# Fitting a nanobody to the helices of a DUF1657 protein

A lone phenylalanine stood out among the mostly polar and small residues of this helical binding site. The target was a DUF1657 domain-containing protein from Clostridium, and the binder was a nanobody. Every effect on binding described here came from computation rather than experiment, as did every structure.

Target sequence: MPTGTKLETALASAKGLAADMKTFSLDTDNEQAKQMFNQLASTMDGVEQSLQSRLDFVKQQEPQYNK

Starting nanobody: EVQLVESGGGVVQPGGSLRLSCAASGFTSSNNLMYWYRQAAGIERELIASIDIRGQTQYVDSVKGRFTISRDNSENTMYLQMNSLRAEDTGLYYCARWVFDSDVVDPAEYGKRIYWGQGTLVTVSS

This is the structural model for those sequences.
Amino acid sequence: MPTGTKLETALASAKGLAADMKTFSLDTDNEQAKQMFNQLASTMDGVEQSLQSRLDFVKQQEPQYNK
Amino acid sequence: EVQLVESGGGVVQPGGSLRLSCAASGFTSSNNLMYWYRQAAGIERELIASIDIRGQTQYVDSVKGRFTISRDNSENTMYLQMNSLRAEDTGLYYCARWVFDSDVVDPAEYGKRIYWGQGTLVTVSS
């Protein structure tokens, strides 16, 4: 499985979801929903962290990926 | 003002141990991805260890079993326990922290993803 390109794609998707959750939080007047969307945005930041870490190790170990 | 300050470096004999600390300040969240890098003279900086918000860790093979990364979120501090040190471990050790958009306080920091400390020197000599 080619990991570098797929990891970059997954990372971009996670960033998009995090942004969406923050936008949903700002768009709602319901305080419980607002709290839920803020928590989901934070959760997606965690997903980003895992993907970013793996990507950085892959880039260091796979010289062909840096091209 | 954000800041990463490494400490704990020094001179040690082969087989010895050191514990490095990285104190972070000025960030609005304590739950970020953090790295340790090292750089020997004349060589590119090498990523050696990472820890994420869930405590998941990764290491390069050359330090597995000898180095342990850990974090104390209540103290906003990351550690690197280095055991069984070898001469090839000599170098300048840097901590680095990713900043994700939800963590950004200062608008001038938008778009910046990684911050670096100044480094702490580890010398392993016989």

Numbering ran sequentially along each chain, without an antibody scheme. At the start, the phenylalanine, target F57, lay against binder L47 in the framework and Q58 in CDR2, the second of three binding loops. All three loops met the target between D45 and Q60. Each trial mutated the best design so far, called the baseline, and was compared with it.

## CDR1 and the helix around target Q49

Following N32→Y in CDR1, the complex in trial 1 showed about the same predicted binding. Both asparagine and tyrosine only grazed target Q49, so the larger ring found little to do, while binder N31 lost its backbone hydrogen bond to Q49. The mutation was not kept.

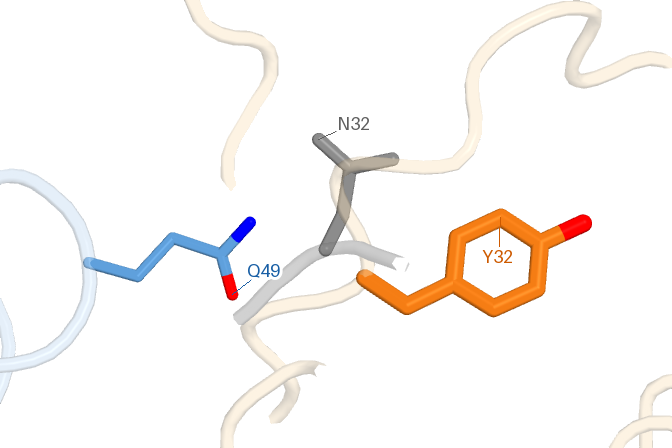
N32→Y beside target Q49, with the old side chain gray, the new one orange and target residues blue. The close-ups each come from a single predicted structure, whose polar contacts are dashed; the description keeps to bonds found in a majority of the models.

In trial 2, the binder with L33→Y/F100→Q was a weaker predicted hit than the baseline. L33 in CDR1 had rested on target Q49, Q52 and S53, and F100 in CDR3 on E48 and Q49. The variant could not be placed reliably, and neither mutation could be blamed separately.

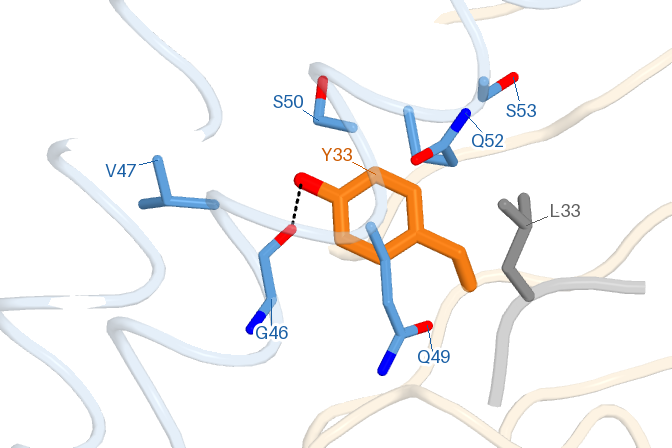
L33→Y with target Q49, S50, Q52 and S53.

With N32→T present in trial 3, the binder's modelled hold stayed about the same. Threonine made a hydrogen bond to target Q49, and binder F100 gained contact with target D45, but binder N31 again lost its backbone bond. These changes may have offset one another, and the starting design remained the baseline.

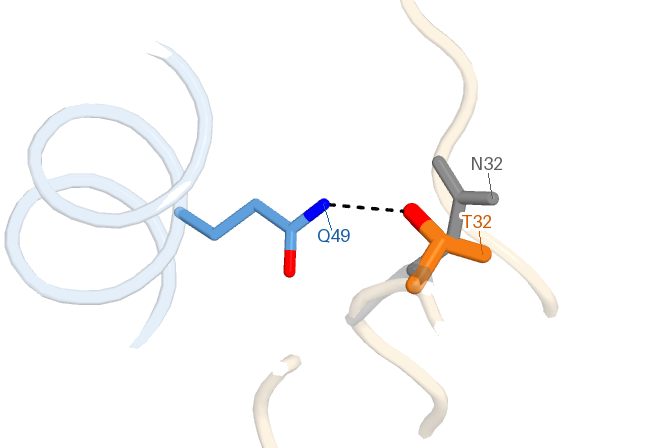
N32→T next to target Q49.

## The charged neighbours of target F57

For Q58→E/W98→R in trial 4, the prediction was improved binding. E58 retained the glutamine's contacts with target S53, R54 and F57, adding a salt bridge to R54 and a hydrogen bond to its backbone. In CDR3, R98 lay against target Q52 as tryptophan had, and also formed a salt bridge with target D56.

Each new charge thus met an opposite one, a plausible source of the gain, though their shares were not separated. Both mutations entered the baseline.

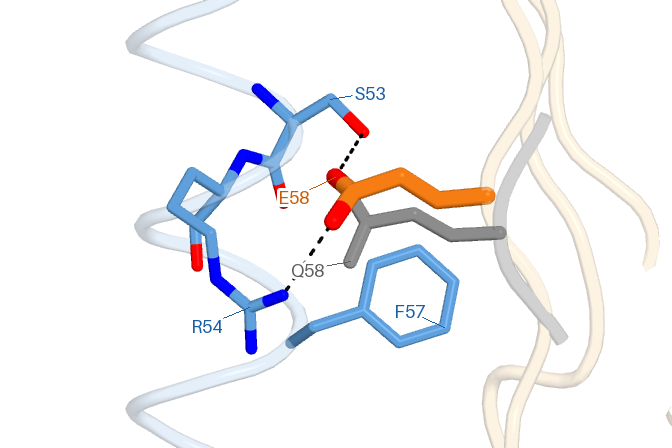
Q58→E with target S53, R54 and F57.

## The loops along the middle of the helix

Trial 5, D52→Y/Y59→M in CDR2, greatly weakened predicted affinity. Binder D52 had touched target Q49 and hydrogen-bonded to target S50, whereas binder Y59 had only brushed target F57. No dependable pose emerged. Replacing a small, engaged aspartate with a ring seemed the likelier cause, but neither change was tested alone.

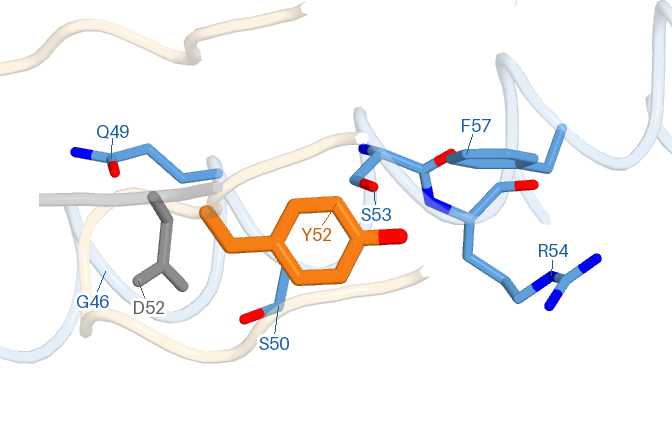
D52→Y near target Q49, S50 and S53, with the variant laid onto the earlier design's pose.

Following E58→L/F100→G in trial 6, computed binding was severely impaired, and the binder's position became uncertain. Leucine could not reproduce the glutamate's polar bonds to target S53 and R54, and glycine removed the ring that had covered target E48, Q49 and Q52. Either loss, or both, could have been responsible.

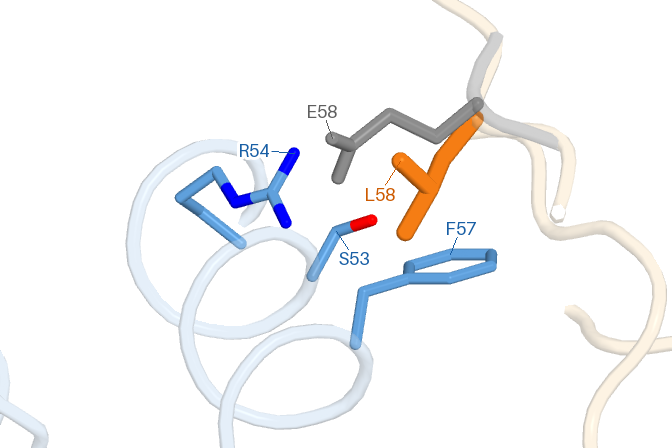
E58→L near target S53, R54 and F57, with the variant superimposed on the earlier design's pose.

The binder with L33→Y alone, in trial 7, was a far weaker predicted hit than the baseline. Leucine had fitted against target Q52 and S53, while the tyrosine variant had no trustworthy pose. This isolated the cost at position 33 and suggested that a long, rigid ring did not fit the space.

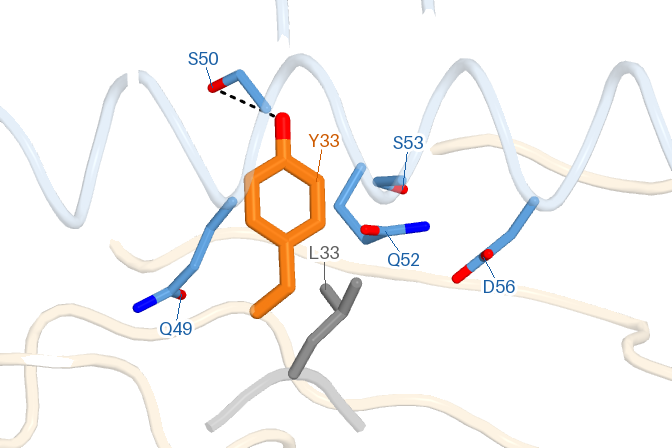
L33→Y with target Q49, Q52, S53 and D56.

With S50→A/D52→I in CDR2, the modelled hold loosened in trial 8. Binder S50 had hydrogen-bonded to target S53, and binder D52 to target S50. Alanine instead leaned on target F57 and isoleucine on target S53, while binder N31 and I53 also lost hydrogen bonds. The new nonpolar contacts apparently did not compensate.

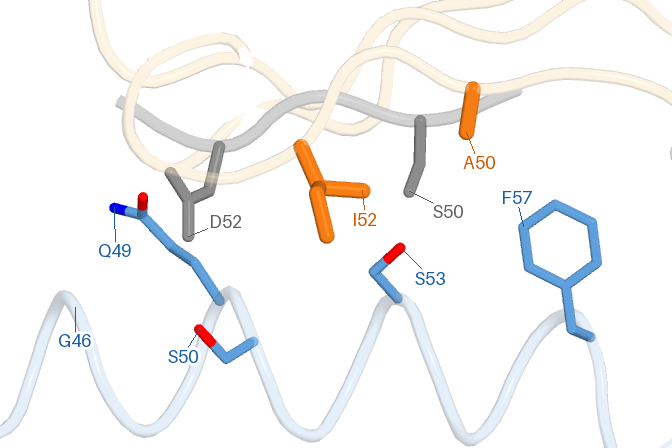
S50→A/D52→I with target Q49, S50, S53 and F57.

For E58→D in trial 9, the prediction was weaker binding. Aspartate preserved the salt bridge to target R54 and the contact with F57, but lost the hydrogen bonds to target S53 and the R54 backbone. Since it carried the same charge on a chain one carbon shorter, reach seemed to matter as well as charge.

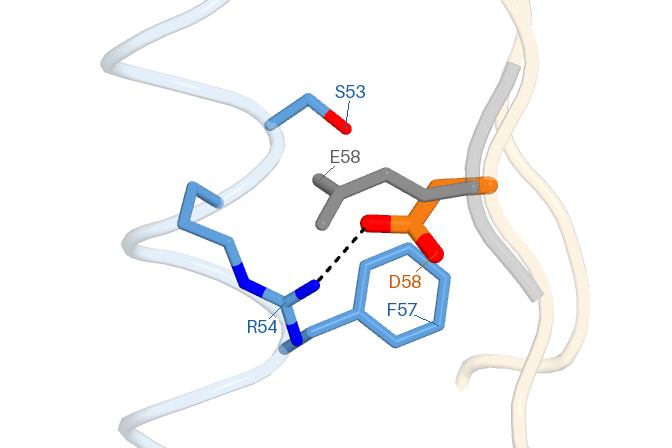
E58→D beside target S53, R54 and F57.

## Opposite target D45 and D56

Trial 10, N31→G in CDR1, left predicted affinity roughly as it was. In this baseline, asparagine hydrogen-bonded to target D45 and Q49, whereas glycine offered only a backbone bond to Q49. The side-chain bonds seemed to add little, perhaps because water could replace them. N31 stayed in place.

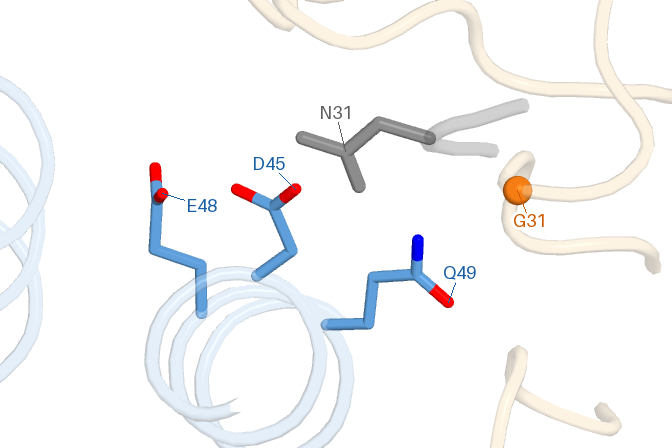
N31→G with target D45, E48 and Q49.

Following R98→E in trial 11, the complex showed impaired predicted binding. Glutamate still lay against target Q52, but the salt bridge to target D56 gave way to two neighbouring negative charges. With the packing preserved, charge reversal was the likely explanation.

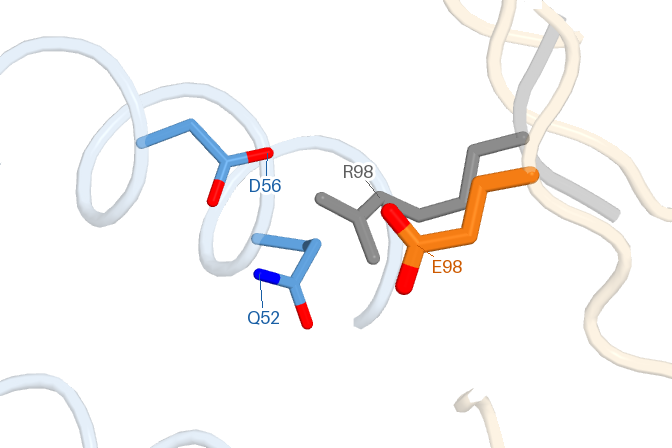
R98→E beside target Q52 and D56.

## CDR2 from target G46 to F57

In trial 12, the binder with R54→F in CDR2 was a stronger predicted hit than the baseline. Its arginine had only skimmed target T43 and G46, whereas phenylalanine settled onto G46. Having no side chain, glycine left the helix backbone exposed, which probably suited a flat ring. F54 was carried forward.

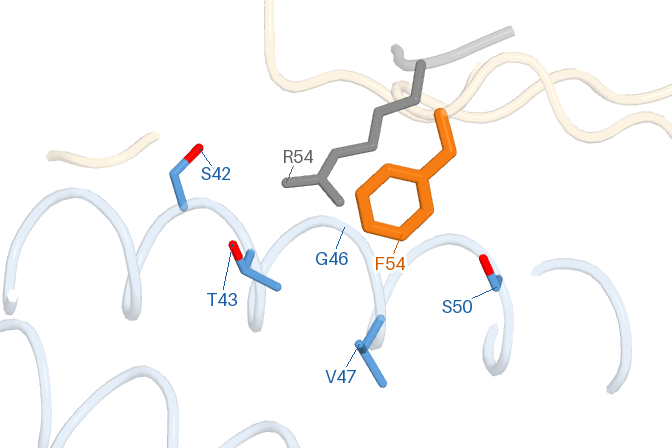
Binder R54→F with target T43, G46, V47 and S50.

Once E58→W was introduced in trial 13, the modelled hold loosened sharply. The glutamate's contacts with target S53, R54 and F57 all disappeared, and tryptophan merely brushed target Q52. Binder Y110 also lost contact with target E48, suggesting that the bulky, uncharged ring had disturbed the wider pose.

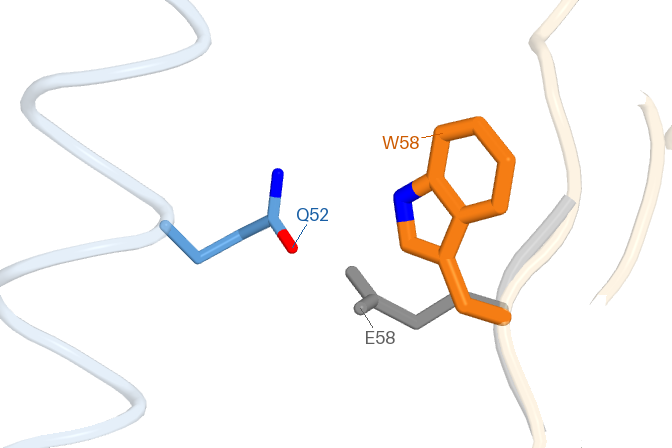
E58→W near target Q52, with the old binder laid onto the new pose.

For binder S50→G in trial 14, the prediction was weakened binding. Removing the hydroxyl removed its hydrogen bond to target S53, and glycine scarcely reached target F57. Binder E58 also lost its own bond to S53 and its packing against target R54, so the serine may have helped organize the surrounding contacts.

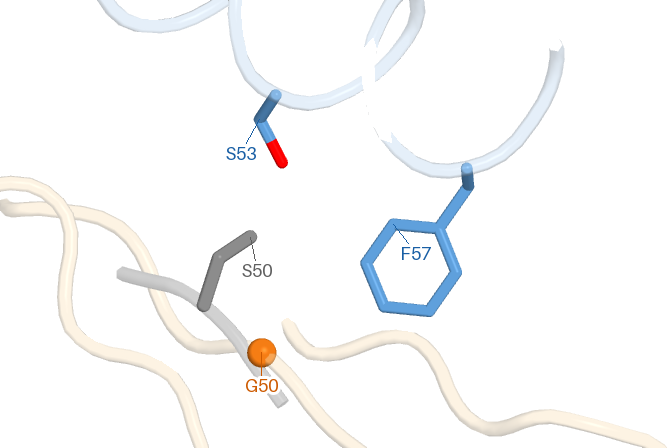
Binder S50→G with target S53 and F57.

## CDR3 and the loops beside it

Trial 15, Y35→K/S102→K, greatly reduced predicted affinity. Y35 in CDR1 had rested on target D56 and hydrogen-bonded to it, while S102 in CDR3 had lightly touched target K22. The variant had no reliable pose. Losing the tyrosine or bringing two lysines together might have hurt, but the pair left this unresolved.

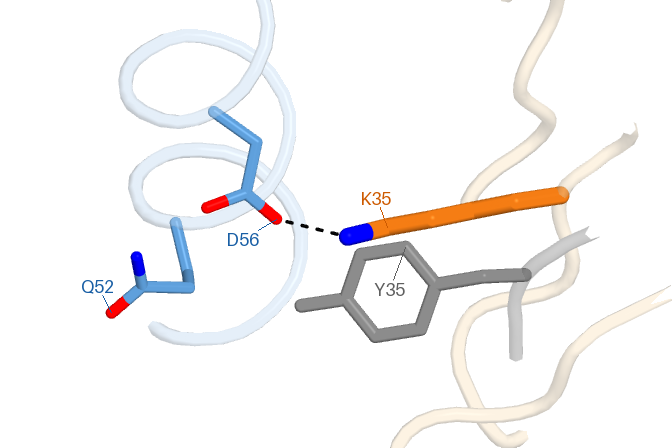
Y35→K beside target Q52 and D56.

Following D52→L/Y110→M in trial 16, computed binding was much poorer. Leucine touched target Q49 and S50 but lacked the aspartate's hydrogen bond. In CDR3, Y110 had bonded through its backbone to target K15, hydrogen-bonded to K22 and lain against E48, whereas methionine only grazed K15. Both positions lost polar contacts, so either could have contributed.

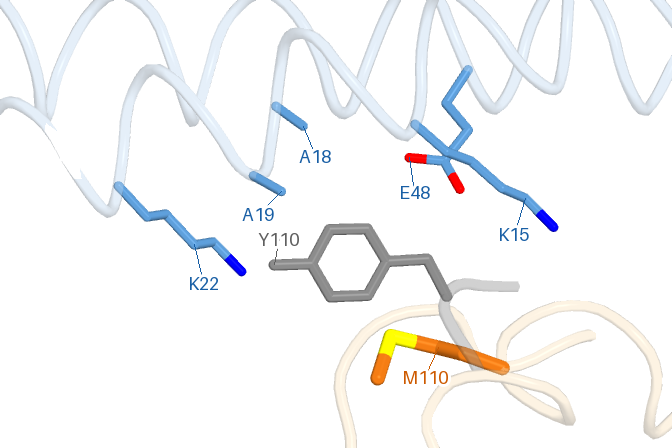
Y110→M with target K15, K22 and E48.

## Target G46 and the nearby acidic patch

The binder with F54→S, in trial 17, was a weaker predicted hit than the baseline. Serine made no lasting target contact where the ring had covered G46, and binder L33, D52 and Y110 lost contacts too. Together with the arginine comparison, this supported the value of a broad, flat side chain here.

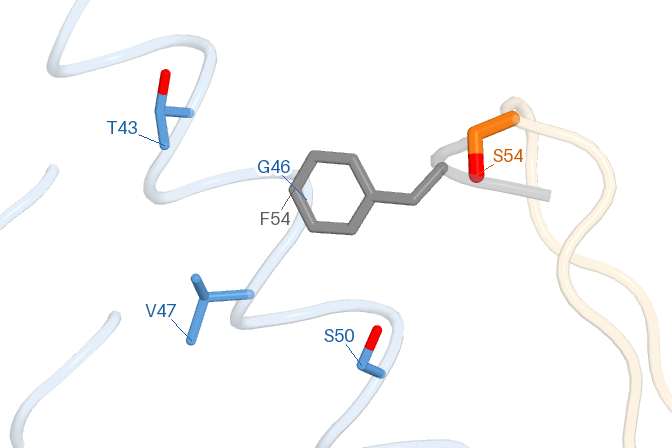
F54→S with target T43, G46, V47 and S50.

With Y110→R present in trial 18, the modelled hold tightened. Arginine kept the backbone bond to target K15 and gave up the hydrogen bond to K22, but lay along K15, A18 and E48 and formed salt bridges with D45 and E48. Binder D103 and V105 now engaged target K22, through a salt bridge and packing respectively.

A long, positive side chain appeared well matched to the two acids, which sat about a helical turn apart. R110 joined the baseline.

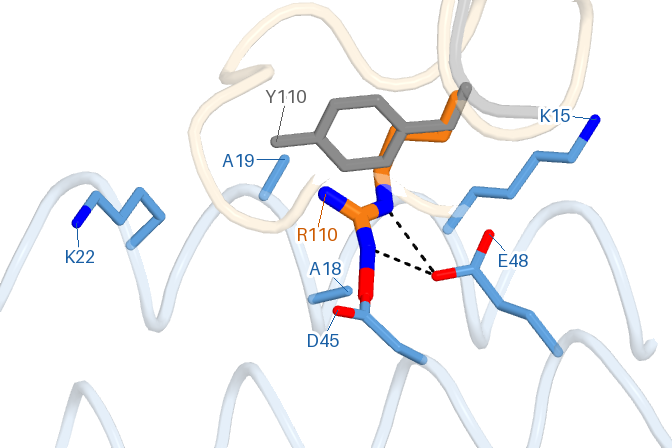
Y110→R with target K15, A18, K22, D45 and E48.

## The edge of CDR1

For N32→T in trial 19, the prediction was essentially unchanged binding. In this background, threonine only brushed target Q49, just as asparagine had. Binder F100 gained contact with target Q52 without evident benefit, and the mutation was not kept.

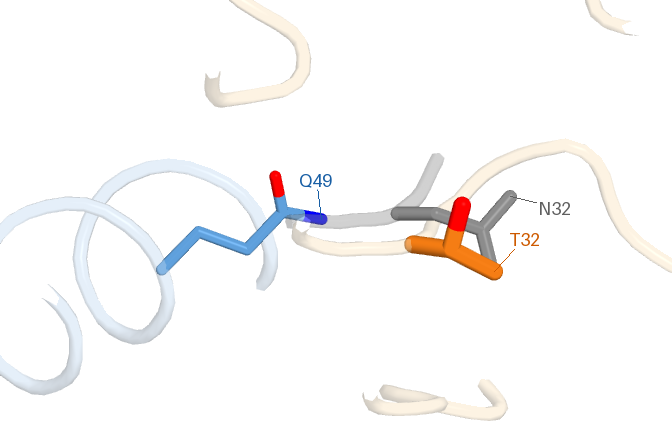
N32→T alongside target Q49.

## What this target wanted from a binder

The best design overall came from trial 18 and carried R54→F/Q58→E/W98→R/Y110→R. Its predicted binding was far better than that of the start, although confidence in its modelled interface was only moderate.

Final nanobody: EVQLVESGGGVVQPGGSLRLSCAASGFTSSNNLMYWYRQAAGIERELIASIDIFGQTEYVDSVKGRFTISRDNSENTMYLQMNSLRAEDTGLYYCARRVFDSDVVDPAERGKRIYWGQGTLVTVSS

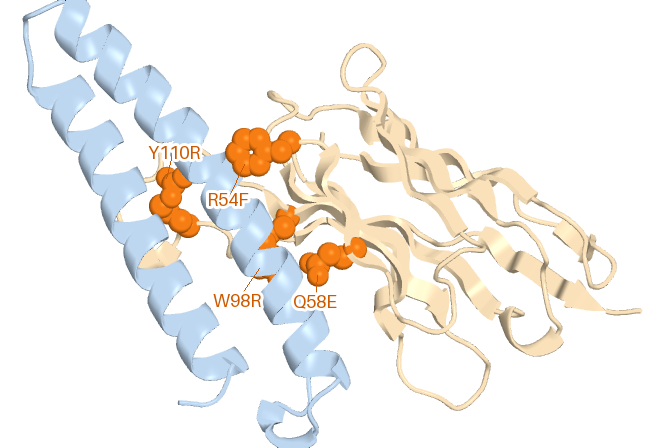
The whole final complex, with the target pale blue, the binder pale orange and side chains that differ from the start as orange spheres.

The predictions favored opposite charges on side chains long enough to reach their partners: binder E58 facing target R54, binder R98 facing target D56, and binder R110 facing target D45 and E48. They also favored a flat ring at binder position 54 over target G46, and leucine over tyrosine at position 33.

Between those contacts, the preference was for small polar residues, notably binder S50 bonded to target S53. Binder Y35, D52 and F100 also looked worth keeping, though they were changed only in paired mutations. Binder positions 31 and 32 tolerated the replacements tried.

The predictions argued against placing an acid at binder position 98, shortening E58 or replacing it with a bulky ring, stripping the ring from position 54, and trading the hydrogen-bonding side chains of CDR2 for nonpolar ones.